# Fitting a nanobody to a mixed protein surface

How can a binder cover a surface where greasy and charged side chains lie side by side? Hydrophobic groups benefit from being buried, while charged groups give up their surrounding water at a cost. The site on this DUF2283 domain-containing protein from Microcella sp. poses that problem across its strands, loops and a little helix. All structures and outcomes here come from computation, not from measurement.

Target sequence: MDIQFDPEADAAYISLRGNESTYSHMVALDPESAGGMFNFDFDTDGLLMGVEILGARLLLHPDVLSASGGSAVSSGL

Starting nanobody: QVQLQESGGGLVQAGGSLRLSCAASGRTDSIRYVGWFRQAPGTEREFVAAIIWSGGSTYYADSVKGRFTISIDKAKNTVYLQMNSLKPEDTAVYYCAASVRDGSGDVLYYWGQGTQVTVSS

A model of the two together, with the target as the first chain:
Amino acid sequence: MDIQFDPEADAAYISLRGNESTYSHMVALDPESAGGMFNFDFDTDGLLMGVEILGARLLLHPDVLSASGGSAVSSGL
Amino acid sequence: QVQLQESGGGLVQAGGSLRLSCAASGRTDSIRYVGWFRQAPGTEREFVAAIIWSGGSTYYADSVKGRFTISIDKAKNTVYLQMNSLKPEDTAVYYCAASVRDGSGDVLYYWGQGTQVTVSS
Repeated sequence: MDIQFDPEADAAYISLRGNESTYSHMVALDPESAGGMFNFDFDTDGLLMGVEILGARLLLHPDVLSASGGSAVSSGL
Repeated sequence: QVQLQESGGGLVQAGGSLRLSCAASGRTDSIRYVGWFRQAPGTEREFVAAIIWSGGSTYYADSVKGRFTISIDKAKNTVYLQMNSLKPEDTAVYYCAASVRDGSGDVLYYWGQGTQVTVSS
């Protein structure tokens, strides 16, 4: 399980997939009702394999975005 | 990888209409959805509308709901944004973006170069 953040798109993706997960379909929440765009990816067994969040800076705590943005990128020295 | 090319921008008077096109090429079978985003000078890029590539479900920002319609022609790999009842506050550079699942299962975003829309009062 990991979280990746794309700062240009302001999009976060939470990967929940297992080793054998096969993507089946996506369900999106109504942006007005949810206060943002949330996309839920499901596998062929009906299990949640990922969550995508657009407008991540408005919807996720900055500490979460700081921790996820470090997926081995920009490790510096 | 996916390449995106926007077209259809221009100058229009308030109350007018424009249709933007986003032509996709490359590994289009990996696209999850295509979205339109816009950025006016001095602001952050903001979500406008999105369409799910496989099922065709559509989503709109509140500021454009009822005025803009997103659609897809999968035979042409092209997404359209029909913009009606345009207002000066719709003035921005419009970008299309594709959300793509790569071979490792990660989600990536590919962006077009943008097309300018200017709405005069």

Numbering runs sequentially along each chain, with no antibody scheme, and residues belong to the binder unless marked as the target's. Each round alters the incumbent, the best design so far.

## CDR1 and CDR2 over the target's strands

What happens when Tyr33Trp in CDR1 is combined with Ile52Val in CDR2? The starting nanobody cannot be placed reliably on the target, so neither old residue has contacts to describe. The variant is expected to be a far stronger binder and becomes the incumbent.

Trp33 lies against target Met37, Glu52 and Leu54 and hydrogen-bonds to that glutamate, while Val52 only grazes target Met26, Ala28 and Met37. An indole offers a broad nonpolar face and an NH donor, which plausibly suits this mixed patch, although the round cannot separate the two substitutions.

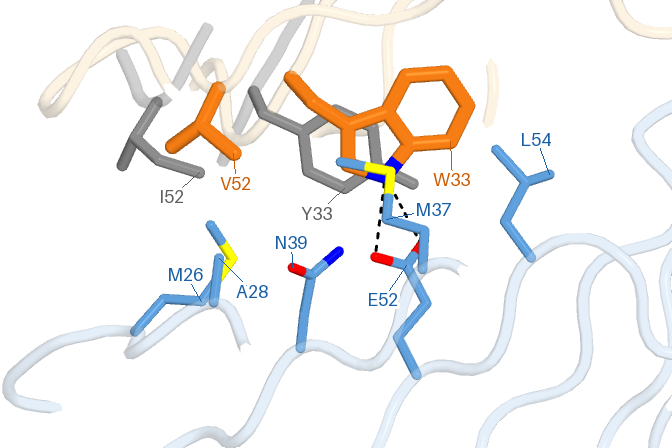
Tyr33Trp and Ile52Val, with old side chains in gray, new ones in orange, and target residues including Met37, Glu52 and Leu54 in blue. Dashes in these pictures mark polar contacts in a single prediction; the text goes by what most predictions agree on, which may be fewer bonds.

How does Tyr59Leu fare in CDR2, where the tyrosine rests on target Pro31, Gly36 and Met37? A stronger binder is expected, and Leu59 is carried forward. Leucine keeps the same partners. Val52 now settles against target Met37 and Ser57 against target Pro31, while Tyr109 loses its packing with target Glu52. The smaller side chain may let CDR2 sit closer.

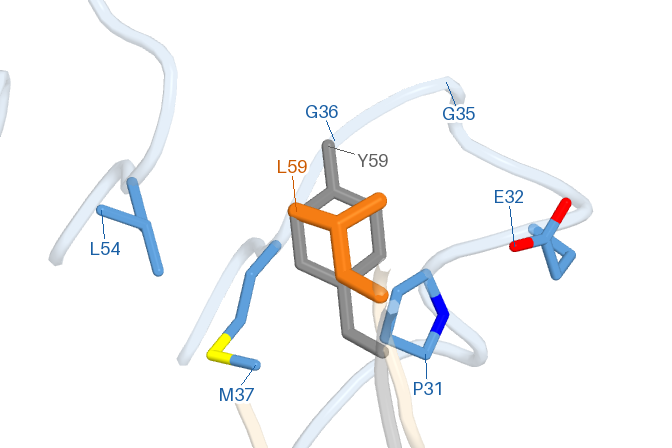
Tyr59Leu beside target Pro31, Gly36 and Met37.

## CDR3 and CDR2 around the hydrophobic patch

Does Ser104Gly matter in CDR3, where the serine merely brushes target Arg17? Predicted binding is about the same, so the incumbent stays. Glycine makes the same faint contact, suggesting that the hydroxyl contributes little.

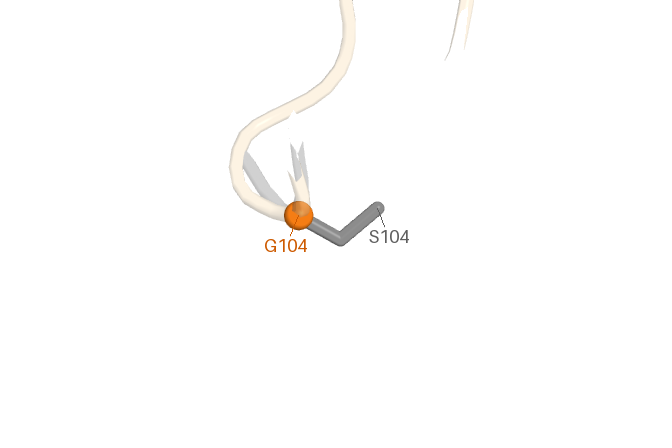
Ser104Gly, with no target residue close enough to be drawn.

What follows from pairing Leu59Thr with Ser99Asn? Leu59 covers target Pro31, Gly36 and Met37, and Ser99 in CDR3 hydrogen-bonds to target Glu52. This design is expected to be a far weaker binder and is dropped. It has no reliable placement from which to read new contacts. Threonine may cover too little nonpolar surface, or asparagine may fit poorly where serine reaches the glutamate, and either could be responsible.

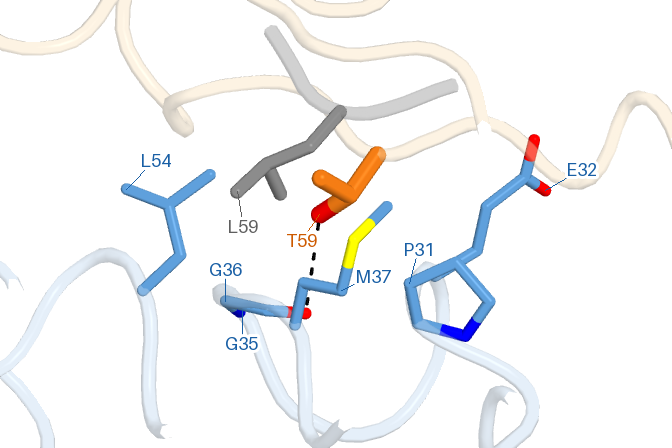
Leu59Thr near target Pro31, Gly36 and Met37.

What does Ala50Ile do at the base of CDR2, where alanine lightly touches target Met37 and Leu54? The expectation is a far weaker binder, and Ala50 stays. Isoleucine only skims target Asn39 and Leu54, and its neighbors rearrange. Trp33 trades target Met37 for Met26, Val52 trades target Ala28 for Met26, and Phe47 moves from target Leu54 to Met37. The branched side chain probably pushes the binder out of its preferred seat.

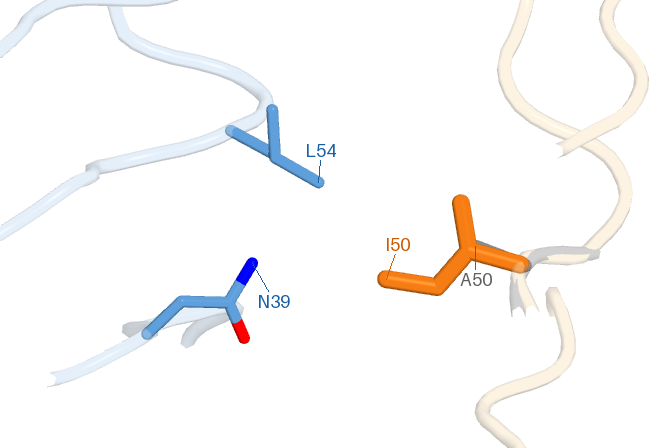
Ala50Ile near target Asn39 and Leu54, with the old binder laid onto the new pose.

## CDR1 and the target's acidic strand residues

How does the design respond to Trp33Thr together with Leu59Tyr? Trp33 spans target Met37, Glu52 and Leu54, and Leu59 meets target Pro31, Gly36 and Met37. The pair is expected to give a far weaker binder and is set aside. No dependable pose emerges. Because this variant differs from the first round's design only at position 33, the lost pose points to Trp33Thr, presumably because threonine is too small to cover the patch.

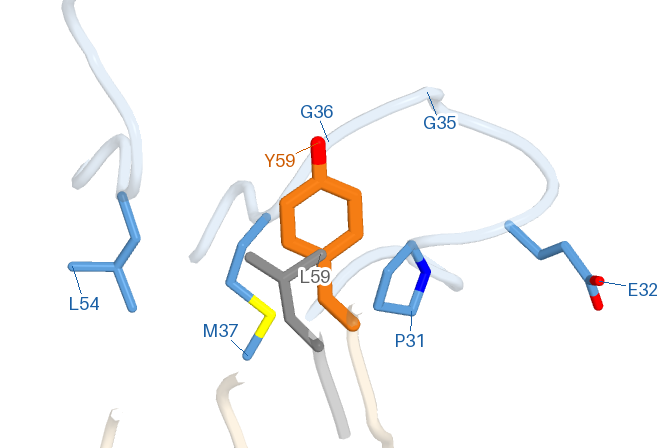
Leu59Tyr alongside target Pro31, Gly36 and Met37.

What is the effect of Arg32Lys in CDR1? The arginine leans on target Met26 and forms salt bridges with target Asp41 and Glu52. Expected binding hardly changes, and the incumbent keeps Arg32. Lysine preserves those interactions and also presses against target Glu52, although Arg101 loses its hydrogen bond to target Tyr13 and its salt bridge to target Asp41. Either long, positive side chain seems able to serve these acids.

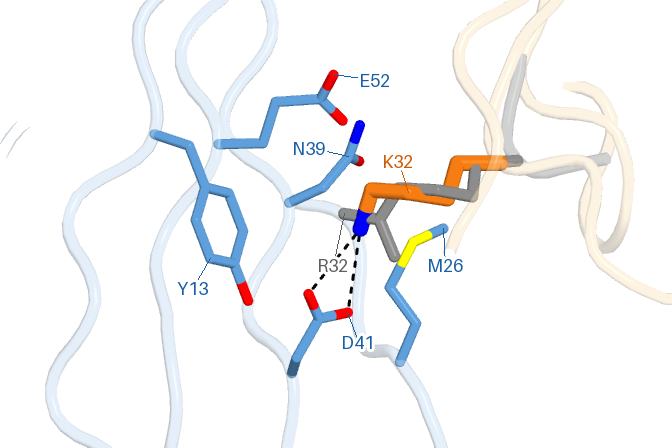
Arg32Lys among target Met26, Asp41 and Glu52.

What about Arg32Thr with Val107Thr? Arg32 pairs with the target's acids, and Val107 in CDR3 sits against target Tyr13. This variant is expected to be a weaker binder and is not kept. Thr32 still meets target Met26 but makes no salt bridges, and Thr107 still meets target Tyr13. Arg101 gains a salt bridge to target Glu52 while losing its hydrogen bond to target Tyr13. The missing charge at 32 is a likely cause, though added polarity at 107 may contribute.

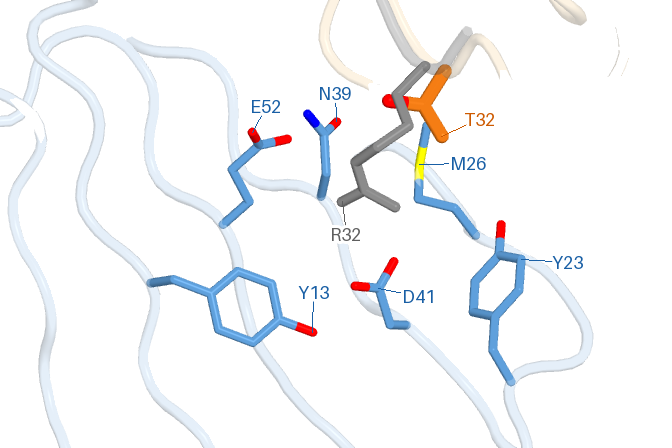
Arg32Thr with target Met26, Asp41 and Glu52.

What does Trp33Gln do on its own, given that the indole covers target Met37 and Leu54 and hydrogen-bonds to target Glu52? A far weaker binder is expected, so Trp33 remains. Glutamine makes only glancing contact with target Met37, Asn39, Glu52 and Leu54. Ala50 closes on target Met37, and Tyr109 slips off target Asp6. Glutamine can donate hydrogen bonds but, like threonine, lacks the large flat surface that this position appears to need.

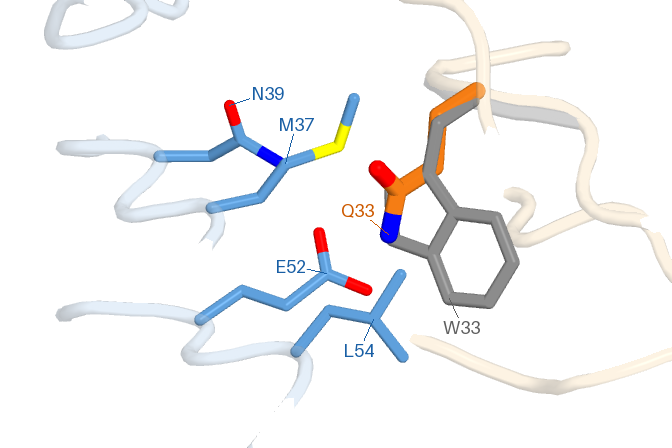
Trp33Gln facing target Met37, Asn39, Glu52 and Leu54.

How do two neutral amides, Arg32Asn and Asp106Asn, perform? Arg32 bridges target Asp41 and Glu52, whereas Asp106 in CDR3 just reaches target Arg17. The result is expected to be a weaker binder, leaving the incumbent in place. Asn32 has only faint contact with target Met26 and Glu52, and Asn106 with target Gln4. This again suggests a need for positive charge at 32, though the substitution is again not isolated.

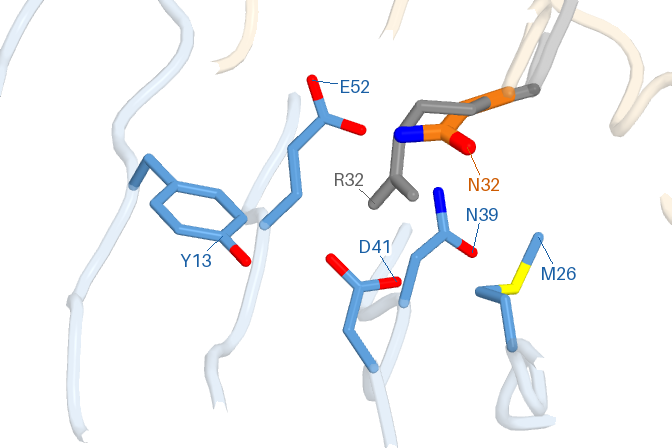
Arg32Asn near target Met26, Asp41 and Glu52.

## Along CDR3

What comes of Ser104Glu, which puts an acid where serine brushes target Arg17? The variant is expected to bind about as well as the incumbent and is not adopted. Glu104 makes a backbone hydrogen bond with target Arg17, lies against target Thr22 and hydrogen-bonds to the backbone of target Tyr23. The new contacts do not explain the flat result, though the cost of stripping water from a carboxylate may offset them.

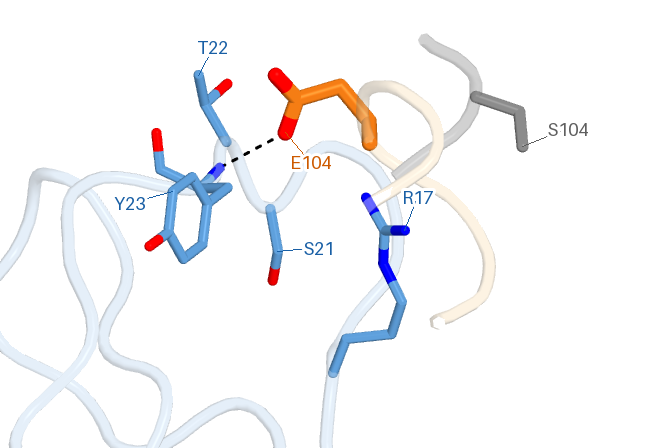
Ser104Glu near target Arg17, Thr22 and Tyr23, with the old binder laid onto the new pose.

Where do Arg101Tyr and Gly105Ile lead? Arg101 forms a salt bridge with target Asp41, hydrogen-bonds to target Tyr13 and rests on target Tyr23. It also lies near the like charge of target Arg17, which Gly105 grazes. A weaker binder is expected, and neither substitution is kept.

Tyr101 lies against target Tyr23 and Met49 without the polar links, and Ile105 still only grazes target Arg17. Asp106 gains contact with target Tyr13, and Tyr109 packs closer to target Glu52. The added packing may not repay the lost charge, or the loop may miss glycine's flexibility.

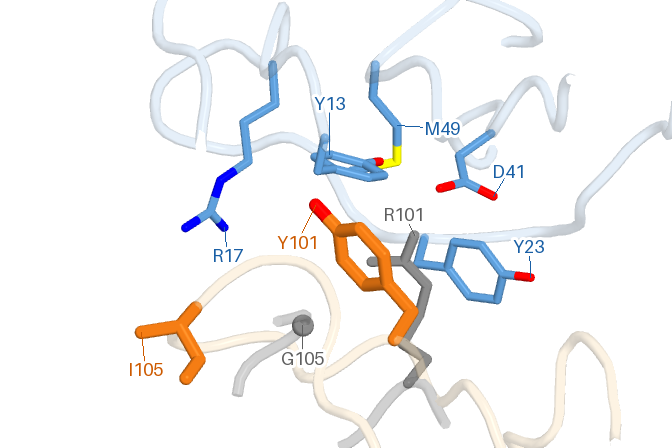
Arg101Tyr and Gly105Ile with target Tyr13, Arg17, Tyr23, Asp41 and Met49.

Does Asp106Ser make a difference, given the aspartate's slight contact with target Arg17? Predicted binding is essentially unchanged, and Asp106 stays. Serine finds no lasting partner on the target, so this position appears to contribute little in this design.

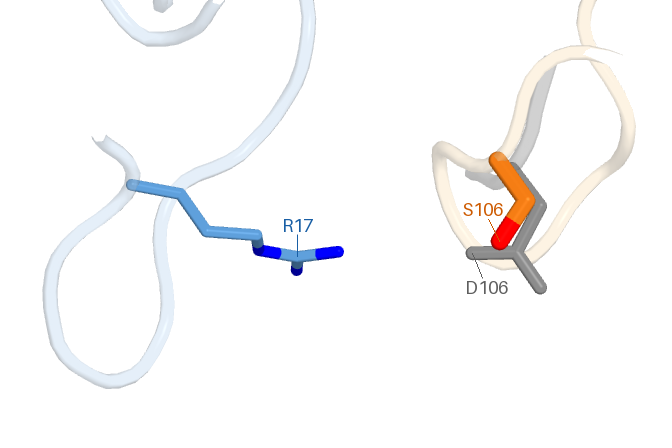
Asp106Ser beside target Arg17.

What happens when Arg32Lys is joined by Tyr109Thr? Arg32 engages target Met26, Asp41 and Glu52, while Tyr109 lies across target Asp6, Ala9 and Ala11 and hydrogen-bonds to target Glu52. The combination is expected to be a far weaker binder and is discarded. Lys32 keeps the salt bridges, but Thr109 scarcely reaches target Asp6 and Ala9. Since Arg32Lys alone is neutral, the loss points to Tyr109Thr. Threonine probably lacks both the ring to cover the alanines and the length to reach the glutamate.

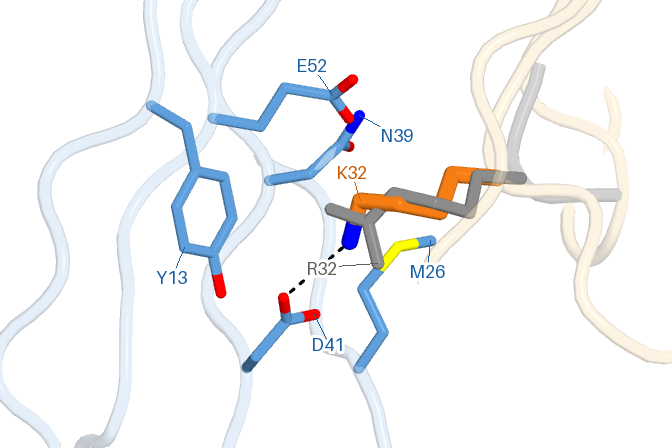
Arg32Lys beside target Met26, Asp41 and Glu52.

## CDR2 near the target's helix

How do Val52Leu and Tyr110Val fare together? Val52 rests against target Ala28 and Met37, and Tyr110 in CDR3 has no consistent target contact. This design is expected to be a stronger binder and becomes the incumbent. Leu52 keeps the same partners, and Val110 likewise finds none. Framework Tyr60 gains a backbone hydrogen bond to target Glu32, while Arg101 loses its hydrogen bond to target Tyr13. Leucine may fill the patch more fully, but an indirect effect of position 110 cannot be excluded.

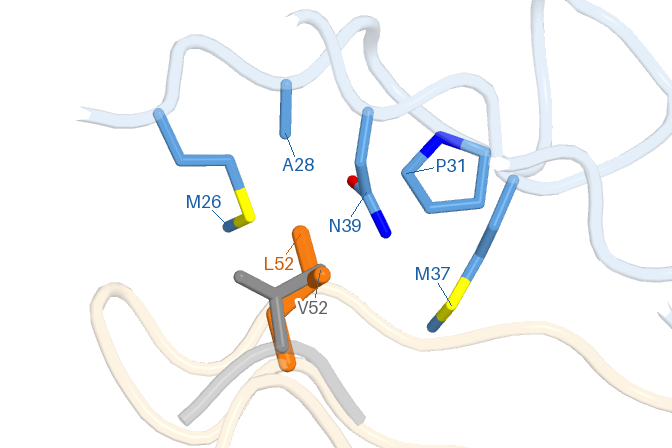
Val52Leu near target Met26, Ala28 and Met37.

What results from Thr58Ile with Arg101Tyr? Thr58 in CDR2 lightly touches target Pro31 and Glu32, and Arg101 pairs with target Asp41 while resting on target Tyr23. The expectation is a weaker binder, so the incumbent stands. Ile58 only skims target Pro31, and Tyr101 retains target Tyr23 but forms no salt bridge. Leu59 gains contact with target Met37, and Tyr60 loses its bond to target Glu32. Both variants carrying Tyr101 fall behind, which hints that arginine is preferred, although neither isolates it.

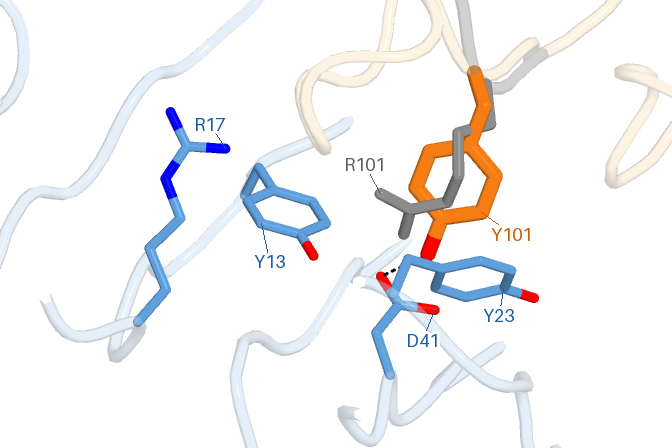
Arg101Tyr among target Tyr13, Arg17, Tyr23 and Asp41.

## The whole interface

The best design carries Tyr33Trp, Ile52Leu, Tyr59Leu and Tyr110Val. It is expected to be a far stronger binder than the start, and its interface is predicted with confidence.

Final nanobody: QVQLQESGGGLVQAGGSLRLSCAASGRTDSIRWVGWFRQAPGTEREFVAAILWSGGSTLYADSVKGRFTISIDKAKNTVYLQMNSLKPEDTAVYYCAASVRDGSGDVLYVWGQGTQVTVSS

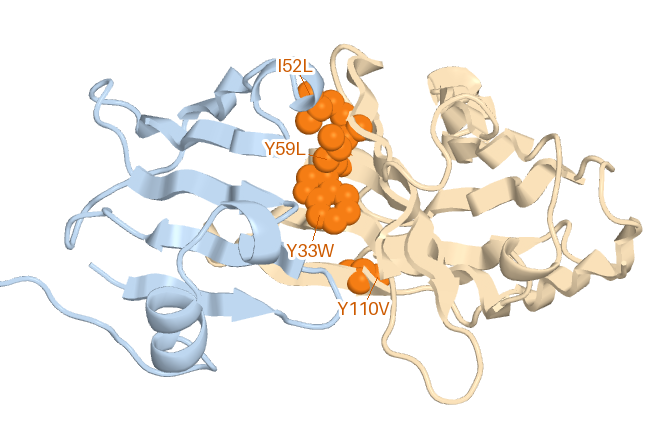
The final complex, with the target pale blue, the binder pale orange and side chains that differ from the start as orange spheres.

The predictions favor large aromatic side chains that combine packing with hydrogen bonding. Trp33 covers target Met37 and Leu54, Tyr109 covers target Ala9 and Ala11, and both join Ser99 in bonding to target Glu52. Positive charge appears to suit the acids, with arginine or lysine at 32 and, less certainly, arginine at 101.

In CDR2, the favored design has leucines at 52 and 59 and a small alanine at 50. The framework adds contacts that no substitution tests: Phe37 and Trp111 meet the target loop around Ala9, and Tyr60 and Lys65 engage target Glu32. Positions 104 and 106 look tolerant, even though Asp106 pairs with target Arg17 in the final model.

The predictions argue against shrinking the aromatics at 33 or 109, adding bulk at 50 and, more tentatively, removing the positive charges or changing 59 and 99 together to threonine and asparagine. Overall, they favor a binder that covers the nonpolar patch snugly while giving the neighboring carboxylates polar partners.